A histidine on one of the helices of the DUF465 domain-containing protein from Hyphomonas is the landmark of this binding site, with hydrophobic and charged side chains around it. The binder is a nanobody, and each candidate is compared with the parent sequence, the best design up to that point. Nothing here is measured: the structures are computed, and the effect of each replacement is inferred from the predicted interface.

The target sequence, which may be one domain of the protein: MPPSFQVLIGEFPEAFERILELESVDPDFARLAREYDSINAALQLFETSIDPMPASHQMDLRRRKTYLKHKISTRLAA

The starting nanobody, numbered sequentially along its chain: QVQLQESGGGLVQAGGSLRLSCAASGSTSSIYMVGWYRQAPGKLRELVAAIYVGDFTYYADSVKGRFTISRDNAKNTVYLQMNSLKAEDTAVYYCNARTRLGGRNYSYWGQGTQVTVSS

In silico complex, binder last:
Amino acid sequence: MPPSFQVLIGEFPEAFERILELESVDPDFARLAREYDSINAALQLFETSIDPMPASHQMDLRRRKTYLKHKISTRLAA
Amino acid sequence: QVQLQESGGGLVQAGGSLRLSCAASGSTSSIYMVGWYRQAPGKLRELVAAIYVGDFTYYADSVKGRFTISRDNAKNTVYLQMNSLKAEDTAVYYCNARTRLGGRNYSYWGQGTQVTVSS
Repeated sequence: MPPSFQVLIGEFPEAFERILELESVDPDFARLAREYDSINAALQLFETSIDPMPASHQMDLRRRKTYLKHKISTRLAA
Repeated sequence: QVQLQESGGGLVQAGGSLRLSCAASGSTSSIYMVGWYRQAPGKLRELVAAIYVGDFTYYADSVKGRFTISRDNAKNTVYLQMNSLKAEDTAVYYCNARTRLGGRNYSYWGQGTQVTVSS
């Protein structure tokens, strides 16, 4: 099970089966999900790192996260 | 399980340009982010630029408009094009790759390359 699935079911628990379907059959969705997982991994490391992430980088990552979440939500509703 | 080799550092006059390269080998398909950090004597290491899977990029304010990060996936190499160099850009530059494997995050560093900008 790819790491992106765990992040996505945490964000969209009601869409469990739709996520499972799209990750397996839609390569564009799979790439989108991988990017989303990567952004979340970067944000998680900021909070646990002794080398703090610059505030501007964190803001850029959070802005990117919001954008990706919107795109994912749109694909799940389609 | 990722090895990084930096190259392209050196001495350059102010206003000049250098291109740094970070060649990755090993388990490179799990890399989700490559970053260039720099550390000047007596200062904390700072992130200068980063490129993520999906080609999202970040630049520190001090280098925006002057530095460009890019990736050549066929060569597993990330570049930092540094233009309009200033004395304050003098530092050791380190390549960092972050991997995500089995839901875990790993971080790998190169040995660093010196960039010296003379006025």

In the starting model, that histidine, H57, meets the binder's L47, Y52 and Y58. The binder's CDR2 also covers target I39, A42 and L61, while CDR1 and CDR3 lie along the helical stretch from target R34 to L45.

What does G54R do in CDR2, where the binder's glycine only grazes target E35?

Predicted affinity decreases sharply, and the parent sequence stays. No reliable pose emerges, so the arginine's contacts are unknown. A positive charge near a glutamate looks attractive, but this loop may need glycine's small size or its unusual backbone angles.

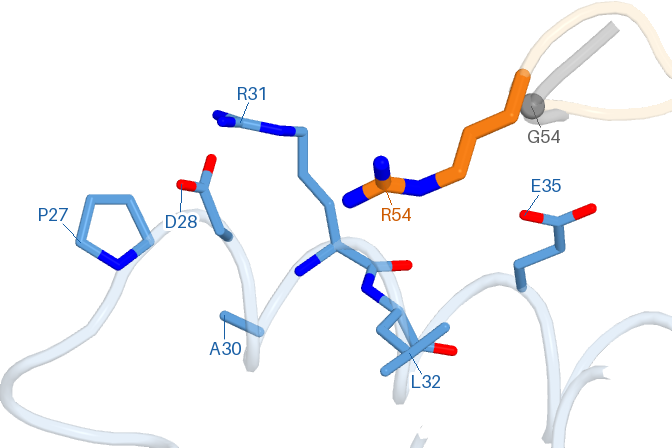
G54R laid onto the parent's pose, with the old residue in gray, the new one in orange, and target residues including D28, R31 and E35 in blue. In every panel, a dashed line is a polar contact in that particular model; only those that persist from model to model count as bonds in the text.

How does Y52W fare, given that this CDR2 tyrosine rests against target I39, A42 and L61 and hydrogen-bonds to H57?

The candidate is expected to be a much weaker binder and is dropped. It cannot be placed on the target with confidence. Tryptophan is still aromatic, but its double ring may be too bulky for the space between these target side chains.

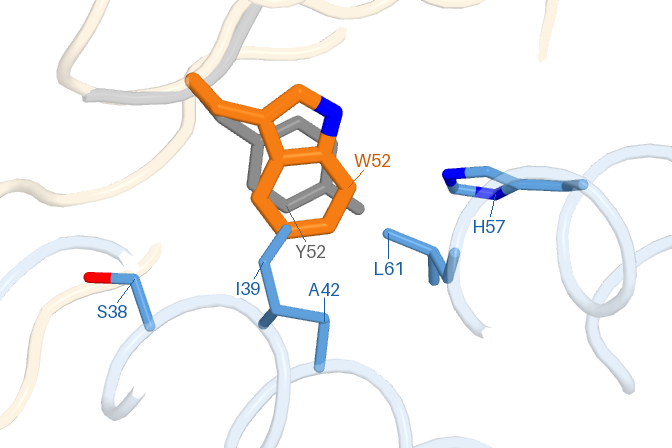
Y52W laid onto the parent's pose, among target S38, I39, A42, H57 and L61.

And S30L, at a CDR1 serine that just brushes target R34?

The modelled interaction is about as strong as before, so the serine stays. Leucine makes the same marginal contact with target R34, which suggests that extra hydrophobic surface has little to bury itself against here.

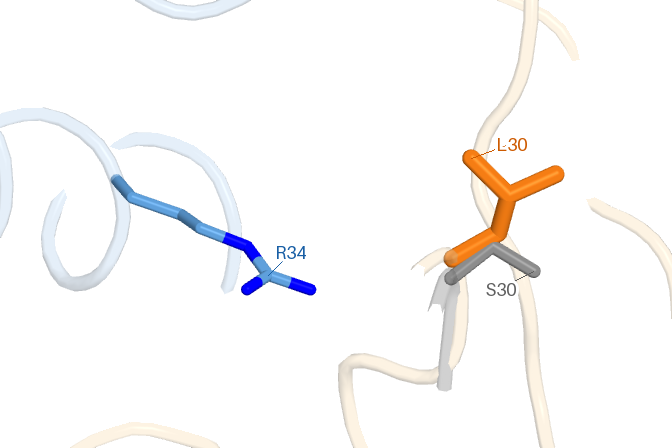
S30L beside target R34.

What comes of S29N+Y52E, when binder S29 has a backbone hydrogen bond with target R34, and binder Y52 contacts target I39, A42, H57 and L61?

The pair is predicted to destabilize the complex greatly and is not kept. There is no trustworthy pose, and the two effects cannot be separated. The glutamate is the likelier suspect, since it would put a charge against a largely hydrophobic patch.

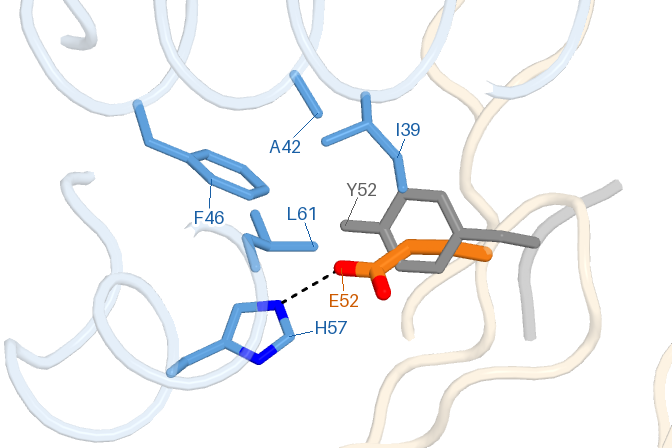
Y52E with target I39, A42, F46, H57 and L61.

In CDR3, the binder's N105 lies against target L45. What happens with N105R?

This candidate is predicted to bind far worse, and asparagine remains. Its position on the target is too uncertain to read contacts from, though a long, charged side chain is plausibly a poor neighbour for a leucine.

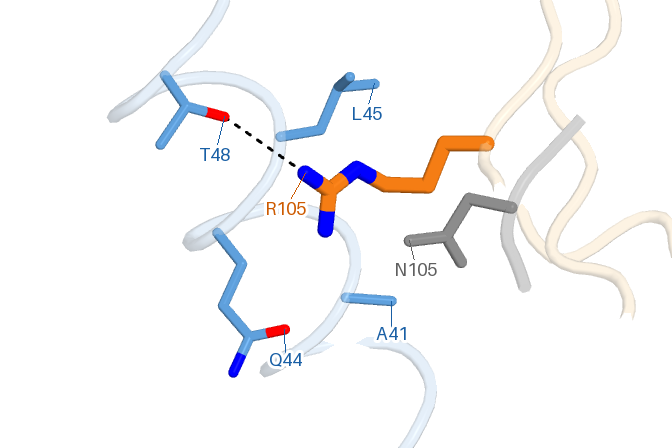
N105R near target A41, Q44, L45 and T48.

What about R98I, at a CDR3 arginine that hardly reaches target L45?

Predicted affinity increases, and R98I enters the parent sequence. The isoleucine settles against target L45, and binder Y32 gains contact with target A42. A compact hydrocarbon side chain probably suits the leucine better than a flexible, charged one.

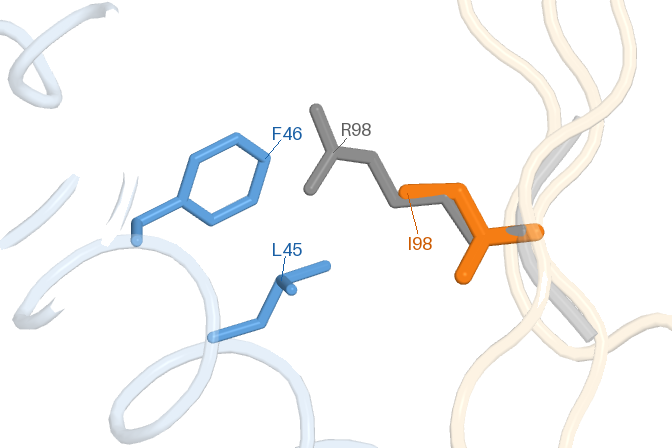
R98I with target L45 and F46.

The binder's Y58, in CDR2, hydrogen-bonds to target S56 and leans on H57. How does Y58S compare?

The modelled interaction gets stronger, so the serine is carried forward. It hydrogen-bonds to target H57 and sits against H57 and D60. In the binder's framework, L47 gains contact with target F46 and a backbone hydrogen bond with H57, while binder V53 reaches target E35.

Some contacts go: the hydrogen bonds from binder S29 to target R34 and from binder Y52 to target H57, and the packing of binder R100 against target D37. Removing the bulky ring may let the nanobody seat itself more closely around the histidine.

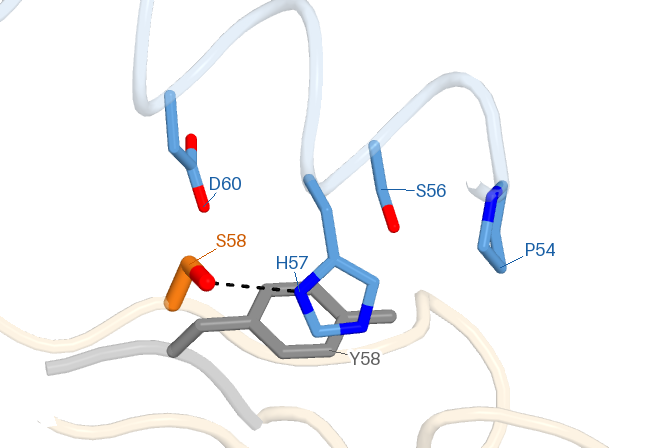
Y58S among target P54, S56, H57 and D60.

What is the effect of Y59L+R100L, where binder Y59 has a backbone hydrogen bond with target S56, and binder R100 forms a salt bridge with target D37 and touches A41?

Predicted affinity is essentially unchanged, and neither replacement is kept. Binder L59 only skims target S56, and L100 still meets target A41 but cannot form the salt bridge. Hydrogen bonds appear from binder Y52 to target H57 and from binder S58 to target D60, while binder L47 loses its newly gained contacts. Either the salt bridge contributes little or the gains offset its loss.

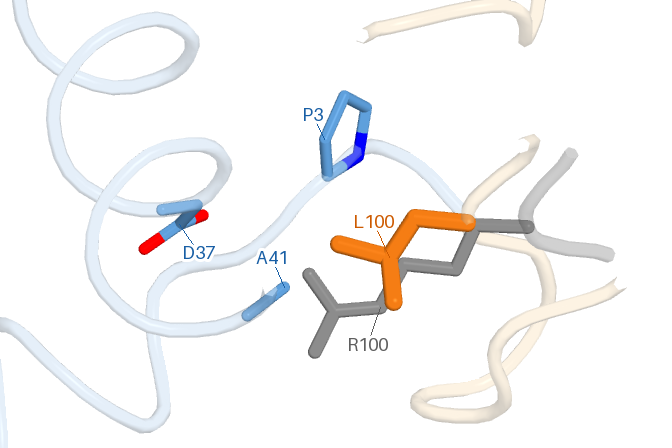
R100L with target P3, D37 and A41.

How about V53T, at a CDR2 valine nestled against target R34, E35 and S38?

The candidate is expected to bind about as well as the parent sequence, which keeps its valine. Threonine hydrogen-bonds to target S38, while binder Y52 loses contact with target I39. The two side chains are similar in shape, and trading packing for a hydrogen bond seems to come out even.

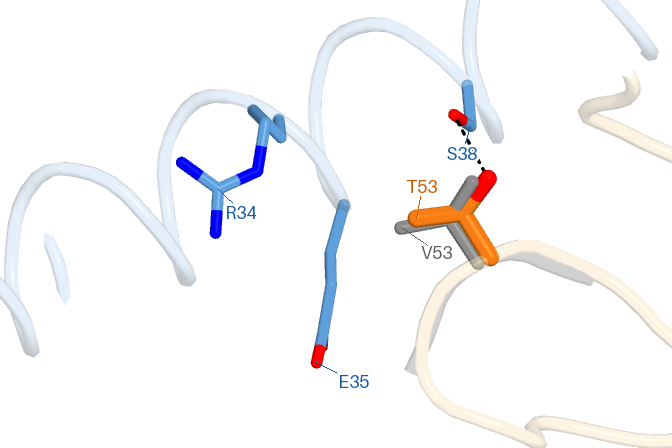
V53T beside target R34, E35 and S38.

What does Y59E do to a binder position whose link to target S56 is a backbone hydrogen bond?

It is predicted neither to stabilize nor to destabilize the complex appreciably, and is set aside. The glutamate makes only glancing contact with target S56, H57 and D60. Binder L47 and A60 lose their backbone hydrogen bonds with target H57, L47 exchanges target F46 for P54, and binder S58 gains a hydrogen bond to target D60. These changes may roughly cancel.

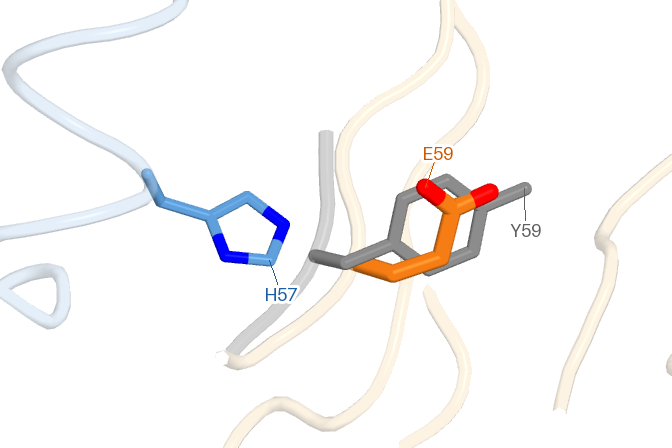
Y59E near target H57.

The binder's F56, in CDR2, lies across target I39, D60, L61 and R64. What follows from F56N?

The modelled interaction becomes much weaker, and phenylalanine stays. No dependable pose is found. A small polar amide probably cannot replace a ring that covers hydrophobic residues and the carbon-rich stem of an arginine.

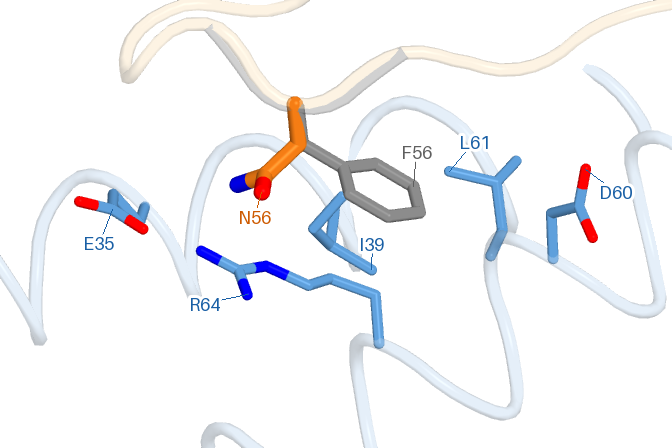
F56N laid onto the parent's pose, with target E35, I39, D60, L61 and R64.

How does Y32M+I98V turn out, with the CDR1 tyrosine resting on target S38, A41 and A42, and the CDR3 isoleucine on target L45?

Together they are predicted to stabilize the complex, and both join the parent sequence. Each new side chain touches the same target residues as the old one. The gains lie elsewhere: binder L44 meets target P52, binder L47 meets target M53, and binder Y52 meets target F46. Slimmer side chains may allow a closer overall fit, but neither replacement can be credited alone.

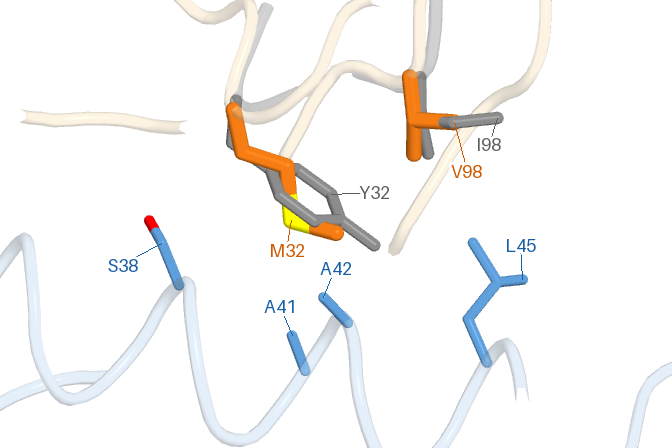
Y32M+I98V with target S38, A41, A42 and L45.

With binder Y52 now against target I39, A42, F46 and L61, what is the result of Y52Q?

A large decrease in predicted affinity leaves the tyrosine in place. Glutamine hydrogen-bonds to target S38 and touches I39, but gives up A42, F46 and L61. Binder L47 also loses target M53 and its backbone hydrogen bond with H57. Taken with the tryptophan and glutamate candidates, this suggests that the patch needs a ring of about tyrosine's size.

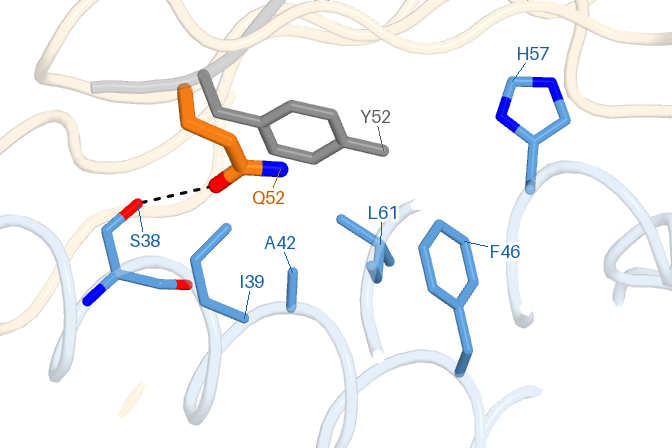
Y52Q among target S38, I39, A42, F46, H57 and L61.

What of F56W, where the binder's phenylalanine currently covers target D60, L61 and R64?

This candidate is predicted to bind much worse and is discarded. Tryptophan keeps those contacts and adds target I39. However, binder L47 parts from target M53, binder Y52 from target F46, and binder Y59 loses its backbone hydrogen bond with target S56. The larger ring may fit locally at the cost of prying other parts of the interface apart.

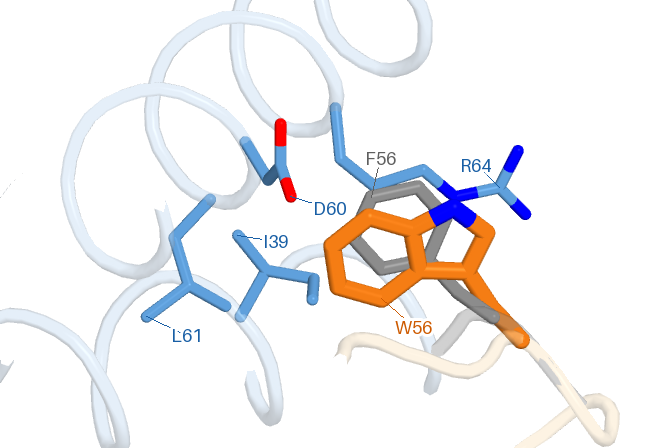
F56W with target I39, D60, L61 and R64.

And F56I, which replaces that same ring over target D60, L61 and R64 with a branched hydrocarbon?

It is expected to make a far weaker binder, so the parent sequence stands. The nanobody shifts on the target, and the isoleucine lands on target S38 and I39. Despite some new contacts, binder L44 loses target P52 and binder L47 loses target F46. Hydrophobicity alone appears insufficient, and a flat shape probably matters.

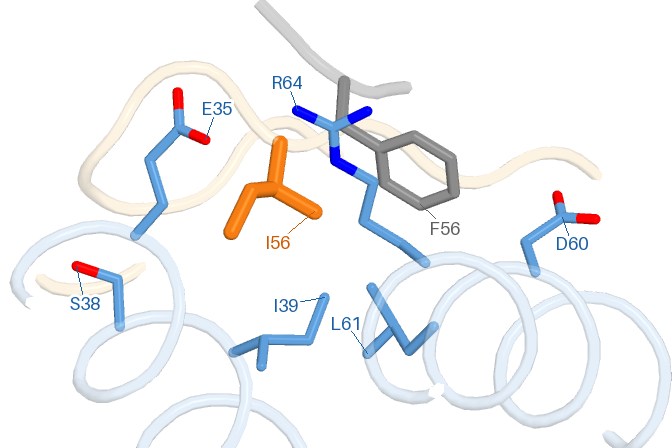
F56I with target E35, S38, I39, D60, L61 and R64.

What happens when F56Y adds a hydroxyl to the ring lying on target D60, L61 and R64?

Predicted affinity holds about level, and phenylalanine is retained. Tyrosine preserves the packing and adds a hydrogen bond to the backbone of target D60, with no evident benefit. Set beside asparagine, tryptophan and isoleucine, it points to a single six-membered ring as the feature that counts.

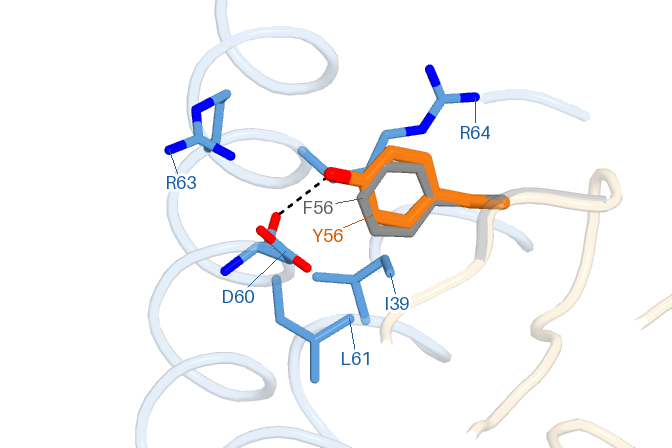
F56Y with target I39, D60, L61, R63 and R64.

How does the binder respond to Y59G, which removes the side chain from the residue that has a backbone hydrogen bond with target S56?

The modelled interaction gets weaker, and the replacement is not adopted. Glycine keeps that bond and adds a backbone hydrogen bond with target D60, while binder Y52 loses target F46. The local contacts do not explain the decline. Since leucine and glutamate are tolerated here, glycine may make the strand too flexible.

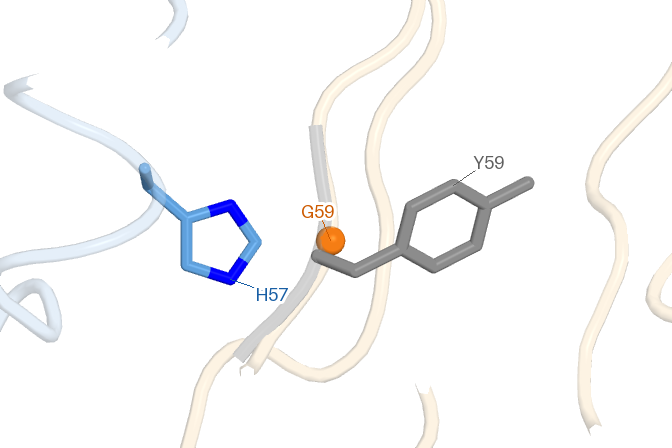
Y59G near target H57.

Which design comes out best overall?

It is the one carrying Y32M+Y58S+R98V relative to the start, with position 98 reached by way of isoleucine. It is predicted to bind far better than the starting nanobody, and its interface is modelled with confidence.

Its sequence: QVQLQESGGGLVQAGGSLRLSCAASGSTSSIMMVGWYRQAPGKLRELVAAIYVGDFTSYADSVKGRFTISRDNAKNTVYLQMNSLKAEDTAVYYCNAVTRLGGRNYSYWGQGTQVTVSS

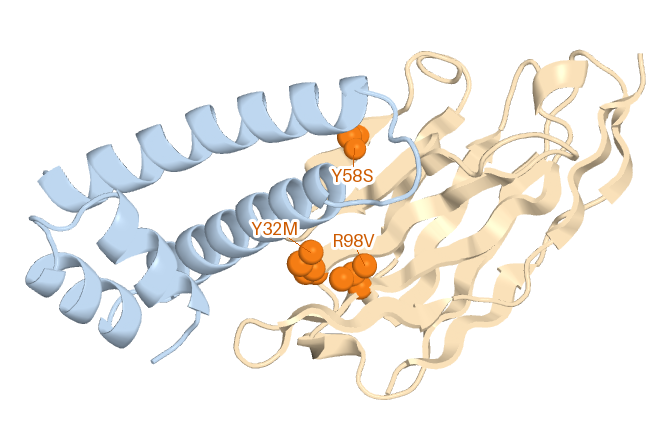
The whole final complex, with the target in pale blue, the binder in pale orange, and the side chains that differ from the start as orange spheres.

What does this target want from a binder?

Above all, the predictions favor single aromatic rings in CDR2: tyrosine at binder position 52, against target I39, A42, F46 and L61, and phenylalanine or tyrosine at 56, over target D60, L61 and R64. They favor a small hydrogen-bonding serine at 58 beside target H57, and a compact hydrophobic residue at 98 against target L45. Methionine at 32, on target S38, A41 and A42, is favored in combination with valine at 98.

The framework also takes part in the final model. Binder L47 lies against target F46, M53 and H57, binder residues 59 to 61 make backbone hydrogen bonds with target S56 and H57, and binder R45 and K64 form salt bridges with target D51 and D60 respectively, although no candidate tests those bridges. Binder positions 30, 53, 59 and 100 look more forgiving, the last judged only from a paired replacement.

The predictions argue against tryptophan or non-aromatic side chains at 52 and 56, arginine at 54 or 105, and glycine at 59. On this surface, a close fit of shape appears to count for more than an added hydrogen bond.